Editing a minibinder against a Negativicutes ferredoxin-like domain protein

The target is the nitrite/sulfite reductase ferredoxin-like domain-containing protein from Negativicutes.

Target sequence: MAGAFHFFAHEVGGYMDTKKWTEHFKRDLPVFYEATRKFYRKELEPGKYKGISGGFGCYGERGAESTMLRLRFAGGIIEQRDLQSLITLIEKHKVEMVHYTTCQSLQLHHLTETQVLSLTADPL

Starting minibinder: QEAIFYIRENPDEPDKNAELAKRLLEMLIAAAAEAAEEGESVEVEVGPNVRVKIDPGVRIERIN

Folding the sequences together gives this model.
């Protein structure tokens, strides 16, 4: 499982071929990381960041000092394995706030640049 | 609008966090029920410096 990015596959393309989607995701990841770096350095406006980061489920929070990472589960189903992996990710990357919302969305809040990079790069 | 999270238990998938996942699921179900009863979001501390927030429109149900 490719860490938090496993959960993003369902948001971007629905029933895309997993291998093909993964290749597109990996190709675009450097663009996302560069935009994230610029966002935290105040070199990229929040609105422009959203245009790049939204495809990765990542959004600047109010005040532009942190970000939120949105995870989606198809049909609202969380397998026990995914919950166990989520616990591991939360602990390993020191995520402080998890928000269960009405749009079948689970949100990791108050993320720093380091946390965004480490969560999205984690092979887990 | 309500959002329902279904959590599928699989006893045949061992993991170092299996017991923690069971405890977390119980806490989430209880918090979701509280949020629905109060009509407000509920926050619970699930570990050192780790908080979970559940909106009142969220239901969490166990399935097989």
């Amino acid at each position: 499982m490719a860490g938090a990015f496993h959960f993003f596959a369902h948001e971007v393309g629905g029933y895309m071929d997993t291998k093909k989607w993964t290749e597109h995701f990996k190709r675009d990841l450097p663009v996302f990381y560069e935009a994230t770096r610029k966002f935290y350095r105040k070199e990229l406006e929040p609105g422009k960041y959203k245009g790049i980061s939204g495809g990765f489920g990542c959004y600047g929070e109010r005040g532009a000092e942190s970000t939120m990472l949105r995870l989606r589960f198809a049909g609202g189903i969380i397998e026990q394995r995914d919950l166990q992996s989520l616990i591991t990710l939360i602990e390993k990357h020191k995520v402080e706030m998890v928000h269960y919302t009405t749009c079948q969305s689970l949100q990791l809040h108050h993320l720093t640049e380091t946390q965004v990079l480490s969560l999205t790069a984690d092979p887990l | 609008q309500e959002a329902i999270f279904y959590i599928r238990e699989n006893p045949d998938e061992p993991d170092k966090n299996a017991e923690l996942a069971k405890r977390l699921l119980e806490m989430l179900i209880a918090a979701a029920a509280e949020a629905a009863e109060e009509g407000e979001s509920v926050e619970v501390e699930v570990g050192p410096n780790v908080r979970v927030k559940i909106d009142p429109g969220v239901r969490i149900e166990r399935i097989n």

All structures and binding changes described here come from computation, and none has been measured.

The first candidate is Arg8→Ala + Glu9→Ser + Glu13→Ala + Leu24→Glu. It scores about level with the starting design, which remains the baseline for further edits. Position 8, on the binder's first strand, loses its salt bridge to target Glu79 but keeps its backbone hydrogen bonds to target Ile78 and Gln80. In the following loop, Ser9 stays marginal and Ala13 lets go of target Arg81. On the helix, Glu24 still meets target Ile87 but no longer Leu83, and other packing on target Gln84 and Ile87 falls away. Since these losses have little net cost, the backbone pairing may matter more than the salt bridge.

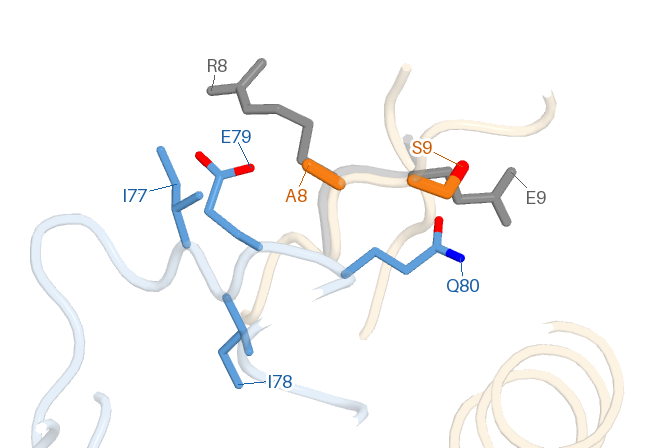
Arg8→Ala and Glu9→Ser near target Ile78, Glu79 and Gln80, with old side chains gray, new ones orange and target residues blue. The close-ups each come from a single predicted structure, whose polar contacts are dashed; the description keeps to bonds found in a majority of the models.

With Ile7→Leu + Asn17→Met + Ala21→Phe + Val52→Phe, predicted binding is weaker. The binder cannot be placed reliably, so there are no new contacts to read. In the baseline, Ile7, Asn17 and Ala21 face the target helix around Leu83 and Gln84, while Val52 lies against target Tyr100. Phenylalanine may be too bulky at 21 or 52, but no edit can be singled out.

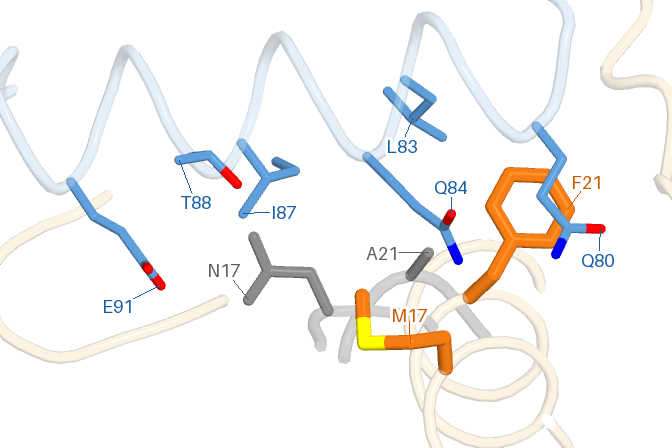
Ala21→Phe and Asn17→Met beside target Leu83, Gln84, Ile87 and Thr88.

Leu28→Glu scores above the baseline and is carried forward. Leucine at this helix position simply rests against target Tyr100, whereas glutamate keeps that contact and adds a hydrogen bond. Binder Ile60 also comes onto the tyrosine, while Asn17 leaves target Ile87. Tyrosine offers a polar hydroxyl as well as a greasy ring, and a carboxylate probably helps by accepting a hydrogen bond that leucine cannot.

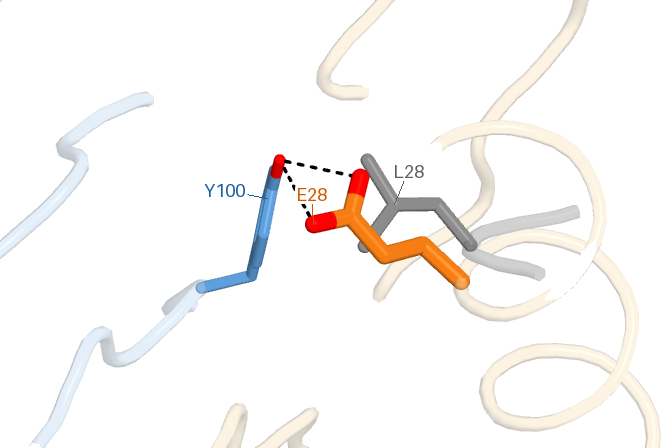
Leu28→Glu beside target Tyr100.

Asn17→Gln + Asp55→Phe makes predicted binding much weaker and leaves the binder's placement uncertain. Asn17 only grazes the target in this baseline, but Asp55, in the loop after the third strand, hydrogen bonds to target His99 and pairs with the backbone of target Tyr100. Replacing that small polar residue with a large ring is the likelier cause, though it is not tested alone.

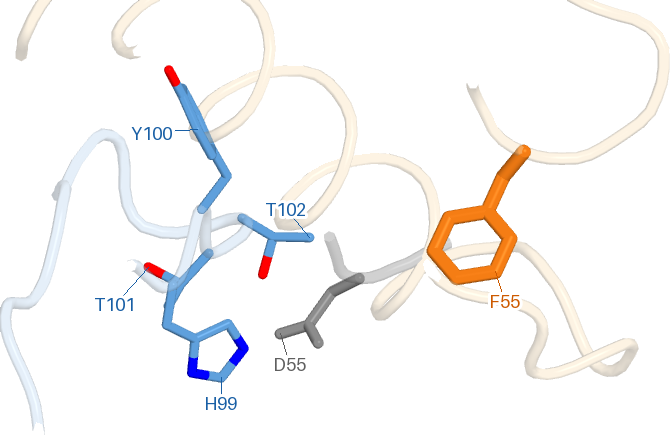
Asp55→Phe, overlaid on the baseline pose, near target His99, Tyr100 and Thr101.

Next comes Gln1→His + Ala3→Ser + Ala18→Arg + Glu28→Arg, which scores below the baseline. Positions 1, 3 and 18 have little contact before or after. Arg28 gives up both the hydrogen bond and the packing with target Tyr100. That loss plausibly outweighs the new contact between binder Asp55 and target Thr101, and it fits the earlier gain from glutamate.

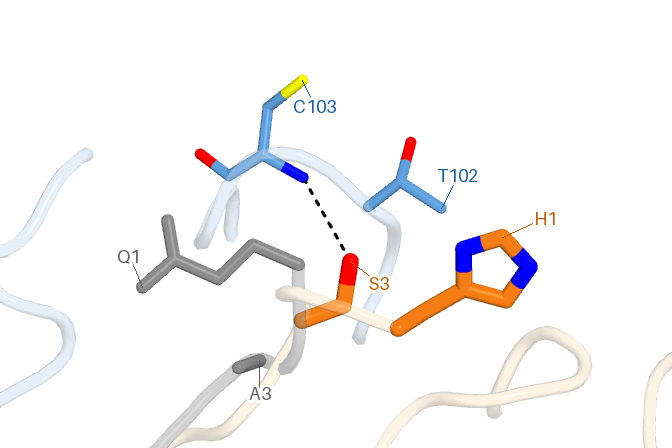
Ala3→Ser and Gln1→His near target Thr102 and Cys103, with the old binder overlaid on the new pose.

Ile7→Ser + Asp15→Leu + Glu43→Arg + Ile60→Leu scores far below the baseline, and no trustworthy complex emerges. Of the replaced residues, only Ile60 has a firm target contact in this baseline, on Tyr100, so the contacts hardly explain the size of the drop. Serine in place of a hydrophobic, strand-favoring isoleucine might destabilize the binder itself.

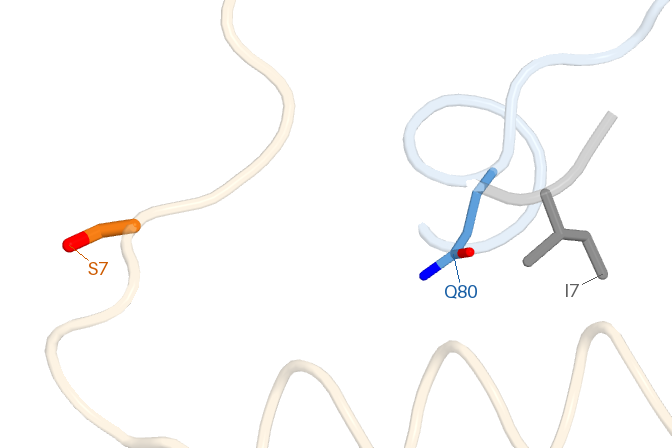
Ile7→Ser, overlaid on the baseline pose, near target Gln80.

For Ile4→Thr + Leu24→Trp, predicted binding is stronger, and both edits join Glu28 in the baseline. On the first strand, Ile4 only brushes target Gly76, whereas Thr4 makes a backbone hydrogen bond to target Gln104. On the helix, Leu24 reaches target Ile87, and the broader tryptophan covers Ile90 too. A large ring seems well suited to those neighboring hydrophobic side chains, but either edit could supply the gain.

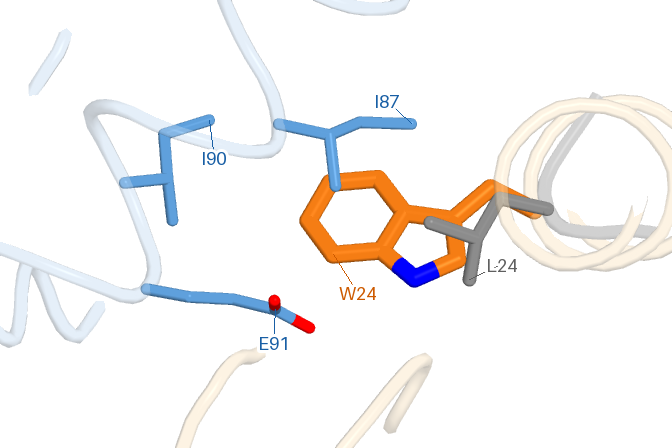
Leu24→Trp beside target Ile87, Ile90 and Glu91.

Arg51→Gln leaves predicted binding about the same and is not kept. This third-strand position stops leaning on target Met97 but still pairs with the backbone of target Glu96 and Val98. Its contribution seems to come mainly from the main chain.

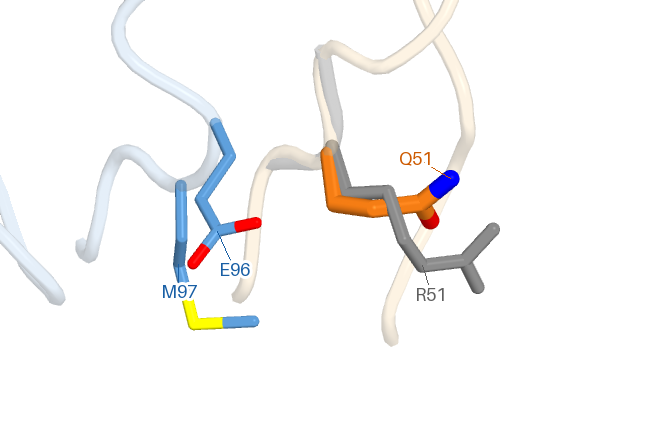
Arg51→Gln beside target Glu96 and Met97.

Asn49→Arg scores on a par with the baseline, which stays as it is. Either side chain at this loop position only skims target Val95 and Glu96. The added positive charge forms no salt bridge, even with a glutamate in the vicinity.

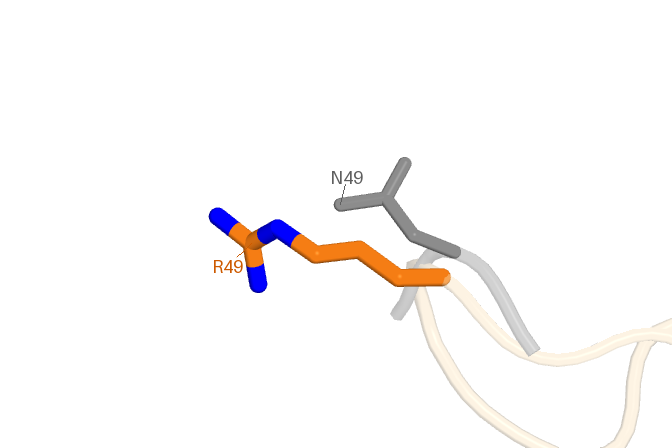
Asn49→Arg, with no target residue close enough to draw.

Phe5→Ile + Asn49→Ser + Val50→Leu + Ile60→Ala gives weaker predicted binding. Phe5 sits against target Tyr100, Gln104 and Ser105, and isoleucine trades Ser105 for target Ile78. Ala60, on the fourth strand, no longer reaches target Tyr100, while positions 49 and 50 keep their partners. The Thr4 bond to target Gln104 and the Trp24 contact with target Ile90 also vanish, suggesting that smaller side chains around the tyrosine change how the whole binder sits.

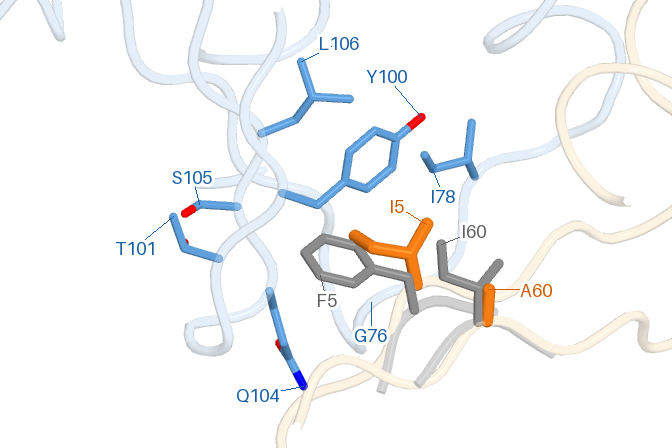
Phe5→Ile and Ile60→Ala near target Ile78, Tyr100, Gln104 and Ser105.

The candidate Tyr6→Lys + Asp15→Val + Val58→Leu + Ile60→Tyr scores far below the baseline. Lys6 preserves the strand pairing, and Val15 gains packing on target Gln84. However, Leu58 loses target Thr101, Tyr60 hardly meets target Tyr100, and binder Ala3 and Thr4 come off target Gln104. The larger residues at 58 and 60 may fit poorly, and lysine may cover target Ile77 less well than a ring does.

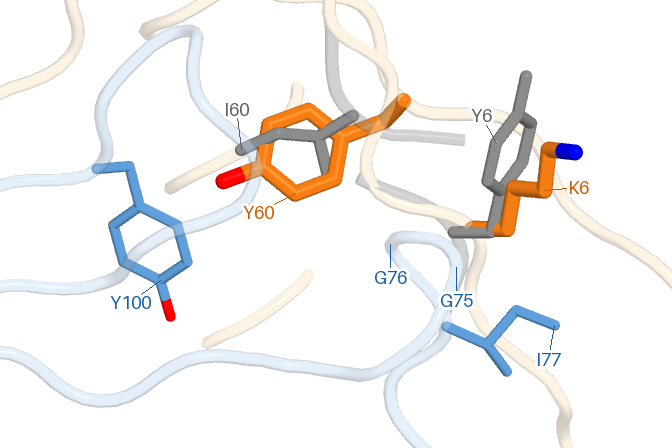
Tyr6→Lys and Ile60→Tyr near target Gly76, Ile77 and Tyr100.

With Asn10→Gln + Asn17→Glu + Asn49→Arg + Lys53→Leu, predicted binding is stronger, and all four edits enter the baseline. In its loop, Gln10 keeps the backbone hydrogen bond to target Gln80 and adds packing there. Glu17 still lies against target Gln84 but drops the hydrogen bonds to it and to target Thr88. Arg49 remains peripheral and is neutral on its own. Leu53 keeps lysine's pairing with target Val98 and Tyr100 and its contact with target His99. The extra reach at 10 or an uncharged neighbor for the histidine could explain the gain, but neither is isolated.

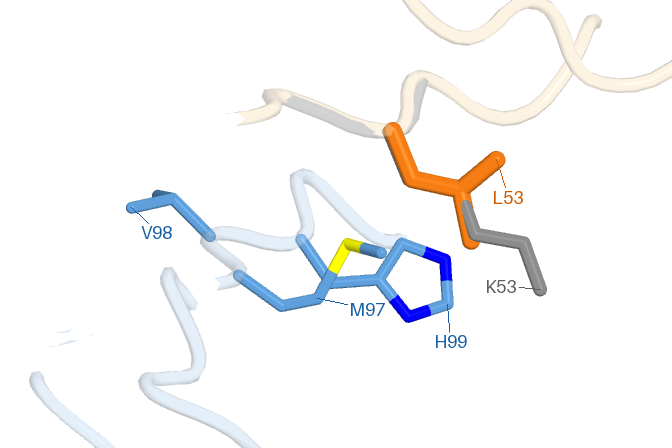
Lys53→Leu beside target Met97, Val98 and His99.

Lys22→Arg + Gly47→Ser makes no real difference to predicted binding, so neither edit is kept. Helix position 22 has no lasting target contact either way. Ser47, on the second strand, gains a hydrogen bond to target Glu91, and binder Arg49 now meets target Lys94. Polar contacts at the edge of an interface compete with water, which may be why these add so little.

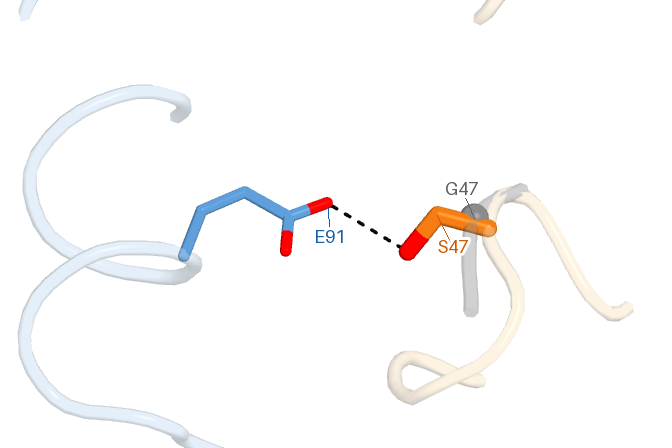
Gly47→Ser beside target Glu91.

Glu2→Gln scores about even with the baseline and is set aside. Both residues only graze target Thr102, so the charge at this near-terminal position appears unimportant.

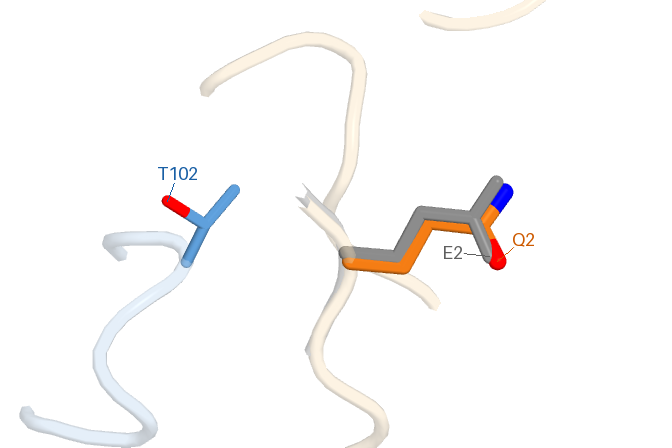
Glu2→Gln beside target Thr102.

For Phe5→Val + Arg49→Phe, predicted binding is weaker. Val5 keeps target Tyr100 and picks up Ile78, but loses target Gln104 and Ser105, while Phe49 is as peripheral as arginine. A new salt bridge from binder Glu13 to target Arg81 and packing of binder Ile63 on target Ile77 do not make up the difference. Both candidates that shrink Phe5 lose ground, which suggests that the ring's reach matters.

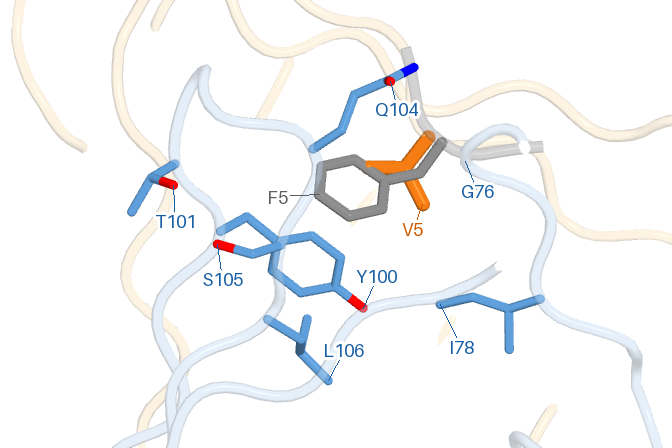
Phe5→Val near target Ile78, Tyr100, Gln104 and Ser105.

Gln1→Glu + Tyr6→Leu + Leu53→Tyr + Asp55→Arg scores far below the baseline. Positions 6 and 53 keep their partners, and Glu1 settles on target Thr102 as binder Val58 leaves it. The main loss is at Arg55, which has neither aspartate's hold on target His99 nor its backbone pairing with target Tyr100. Together with the phenylalanine result, this points to a need for a short hydrogen bond acceptor, although other edits accompany both replacements.

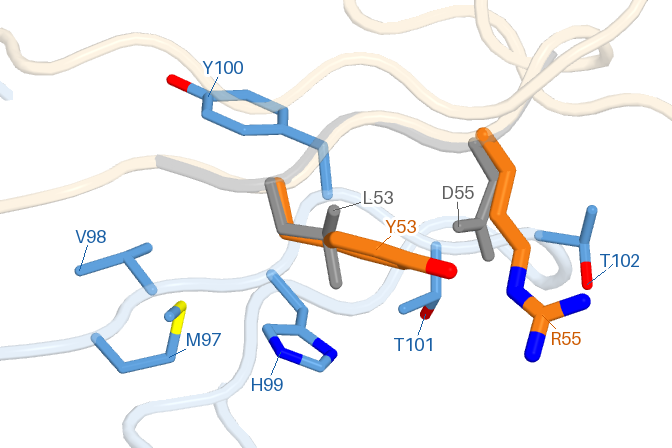
Leu53→Tyr and Asp55→Arg near target Val98, His99 and Tyr100.

Tyr6→His + Ile7→Leu yields weaker predicted binding. His6 still pairs with target Gly76 and Ile78, touches target Ile77 and adds packing on Gly76, while Leu7 keeps the contact with target Ile78. The contacts do not explain the drop. One possibility is that both new residues favor a strand less than the ones they replace.

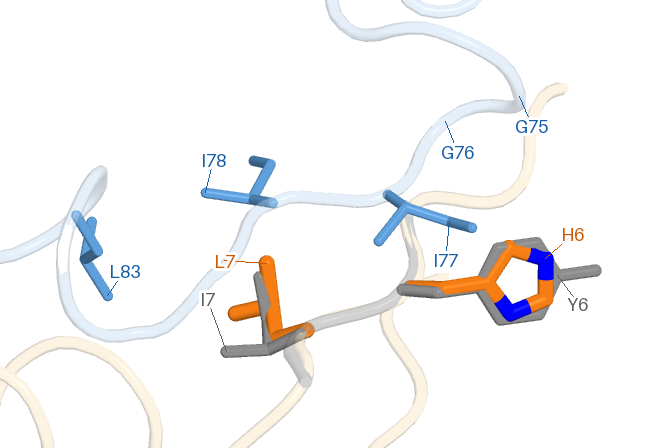
Tyr6→His and Ile7→Leu near target Gly76, Ile77, Ile78 and Leu83.

The best design overall carries Ile4→Thr + Asn10→Gln + Asn17→Glu + Leu24→Trp + Leu28→Glu + Asn49→Arg + Lys53→Leu. It scores far above the starting design, and its interface is modelled with confidence.

Final sequence: QEATFYIREQPDEPDKEAELAKRWLEMEIAAAAEAAEEGESVEVEVGPRVRVLIDPGVRIERIN

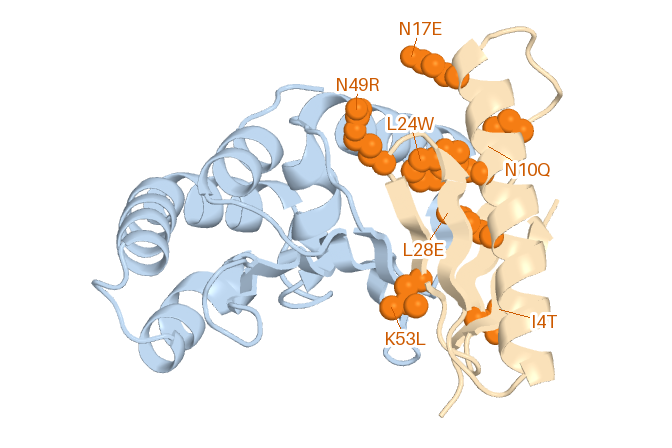
The whole final complex, with the target pale blue, the binder pale orange and side chains that differ from the start as orange spheres.

The predictions favor a binder that pairs with two target strand edges. Binder Tyr6 and Arg8 bond to the backbone of target Gly76, Ile78 and Gln80, while binder Arg51, Leu53 and Asp55 do the same with target Glu96, Val98 and Tyr100. The side chains at 8 and 51 seem replaceable, whereas the strand-favoring Tyr6 and Ile7 look worth keeping.

Around target Tyr100, the predictions favor an aromatic ring at binder position 5, branched hydrophobic residues at 52, 54, 58 and 60, and glutamate at 28, the only gain traced to a single edit. They also favor aspartate at 55 beside target His99. Tryptophan at 24 over target Ile87 and Ile90, along with binder Thr4, Gln10 and Leu53, has support from combined edits only.

The changes to avoid, also inferred from combined edits, are shrinking binder Phe5, putting arginine at 28, adding bulky residues at 21, 52 or 55, and making Ile60 much smaller or larger. Edits at peripheral binder positions such as 2, 22, 47 and 49 are expected to do little for binding.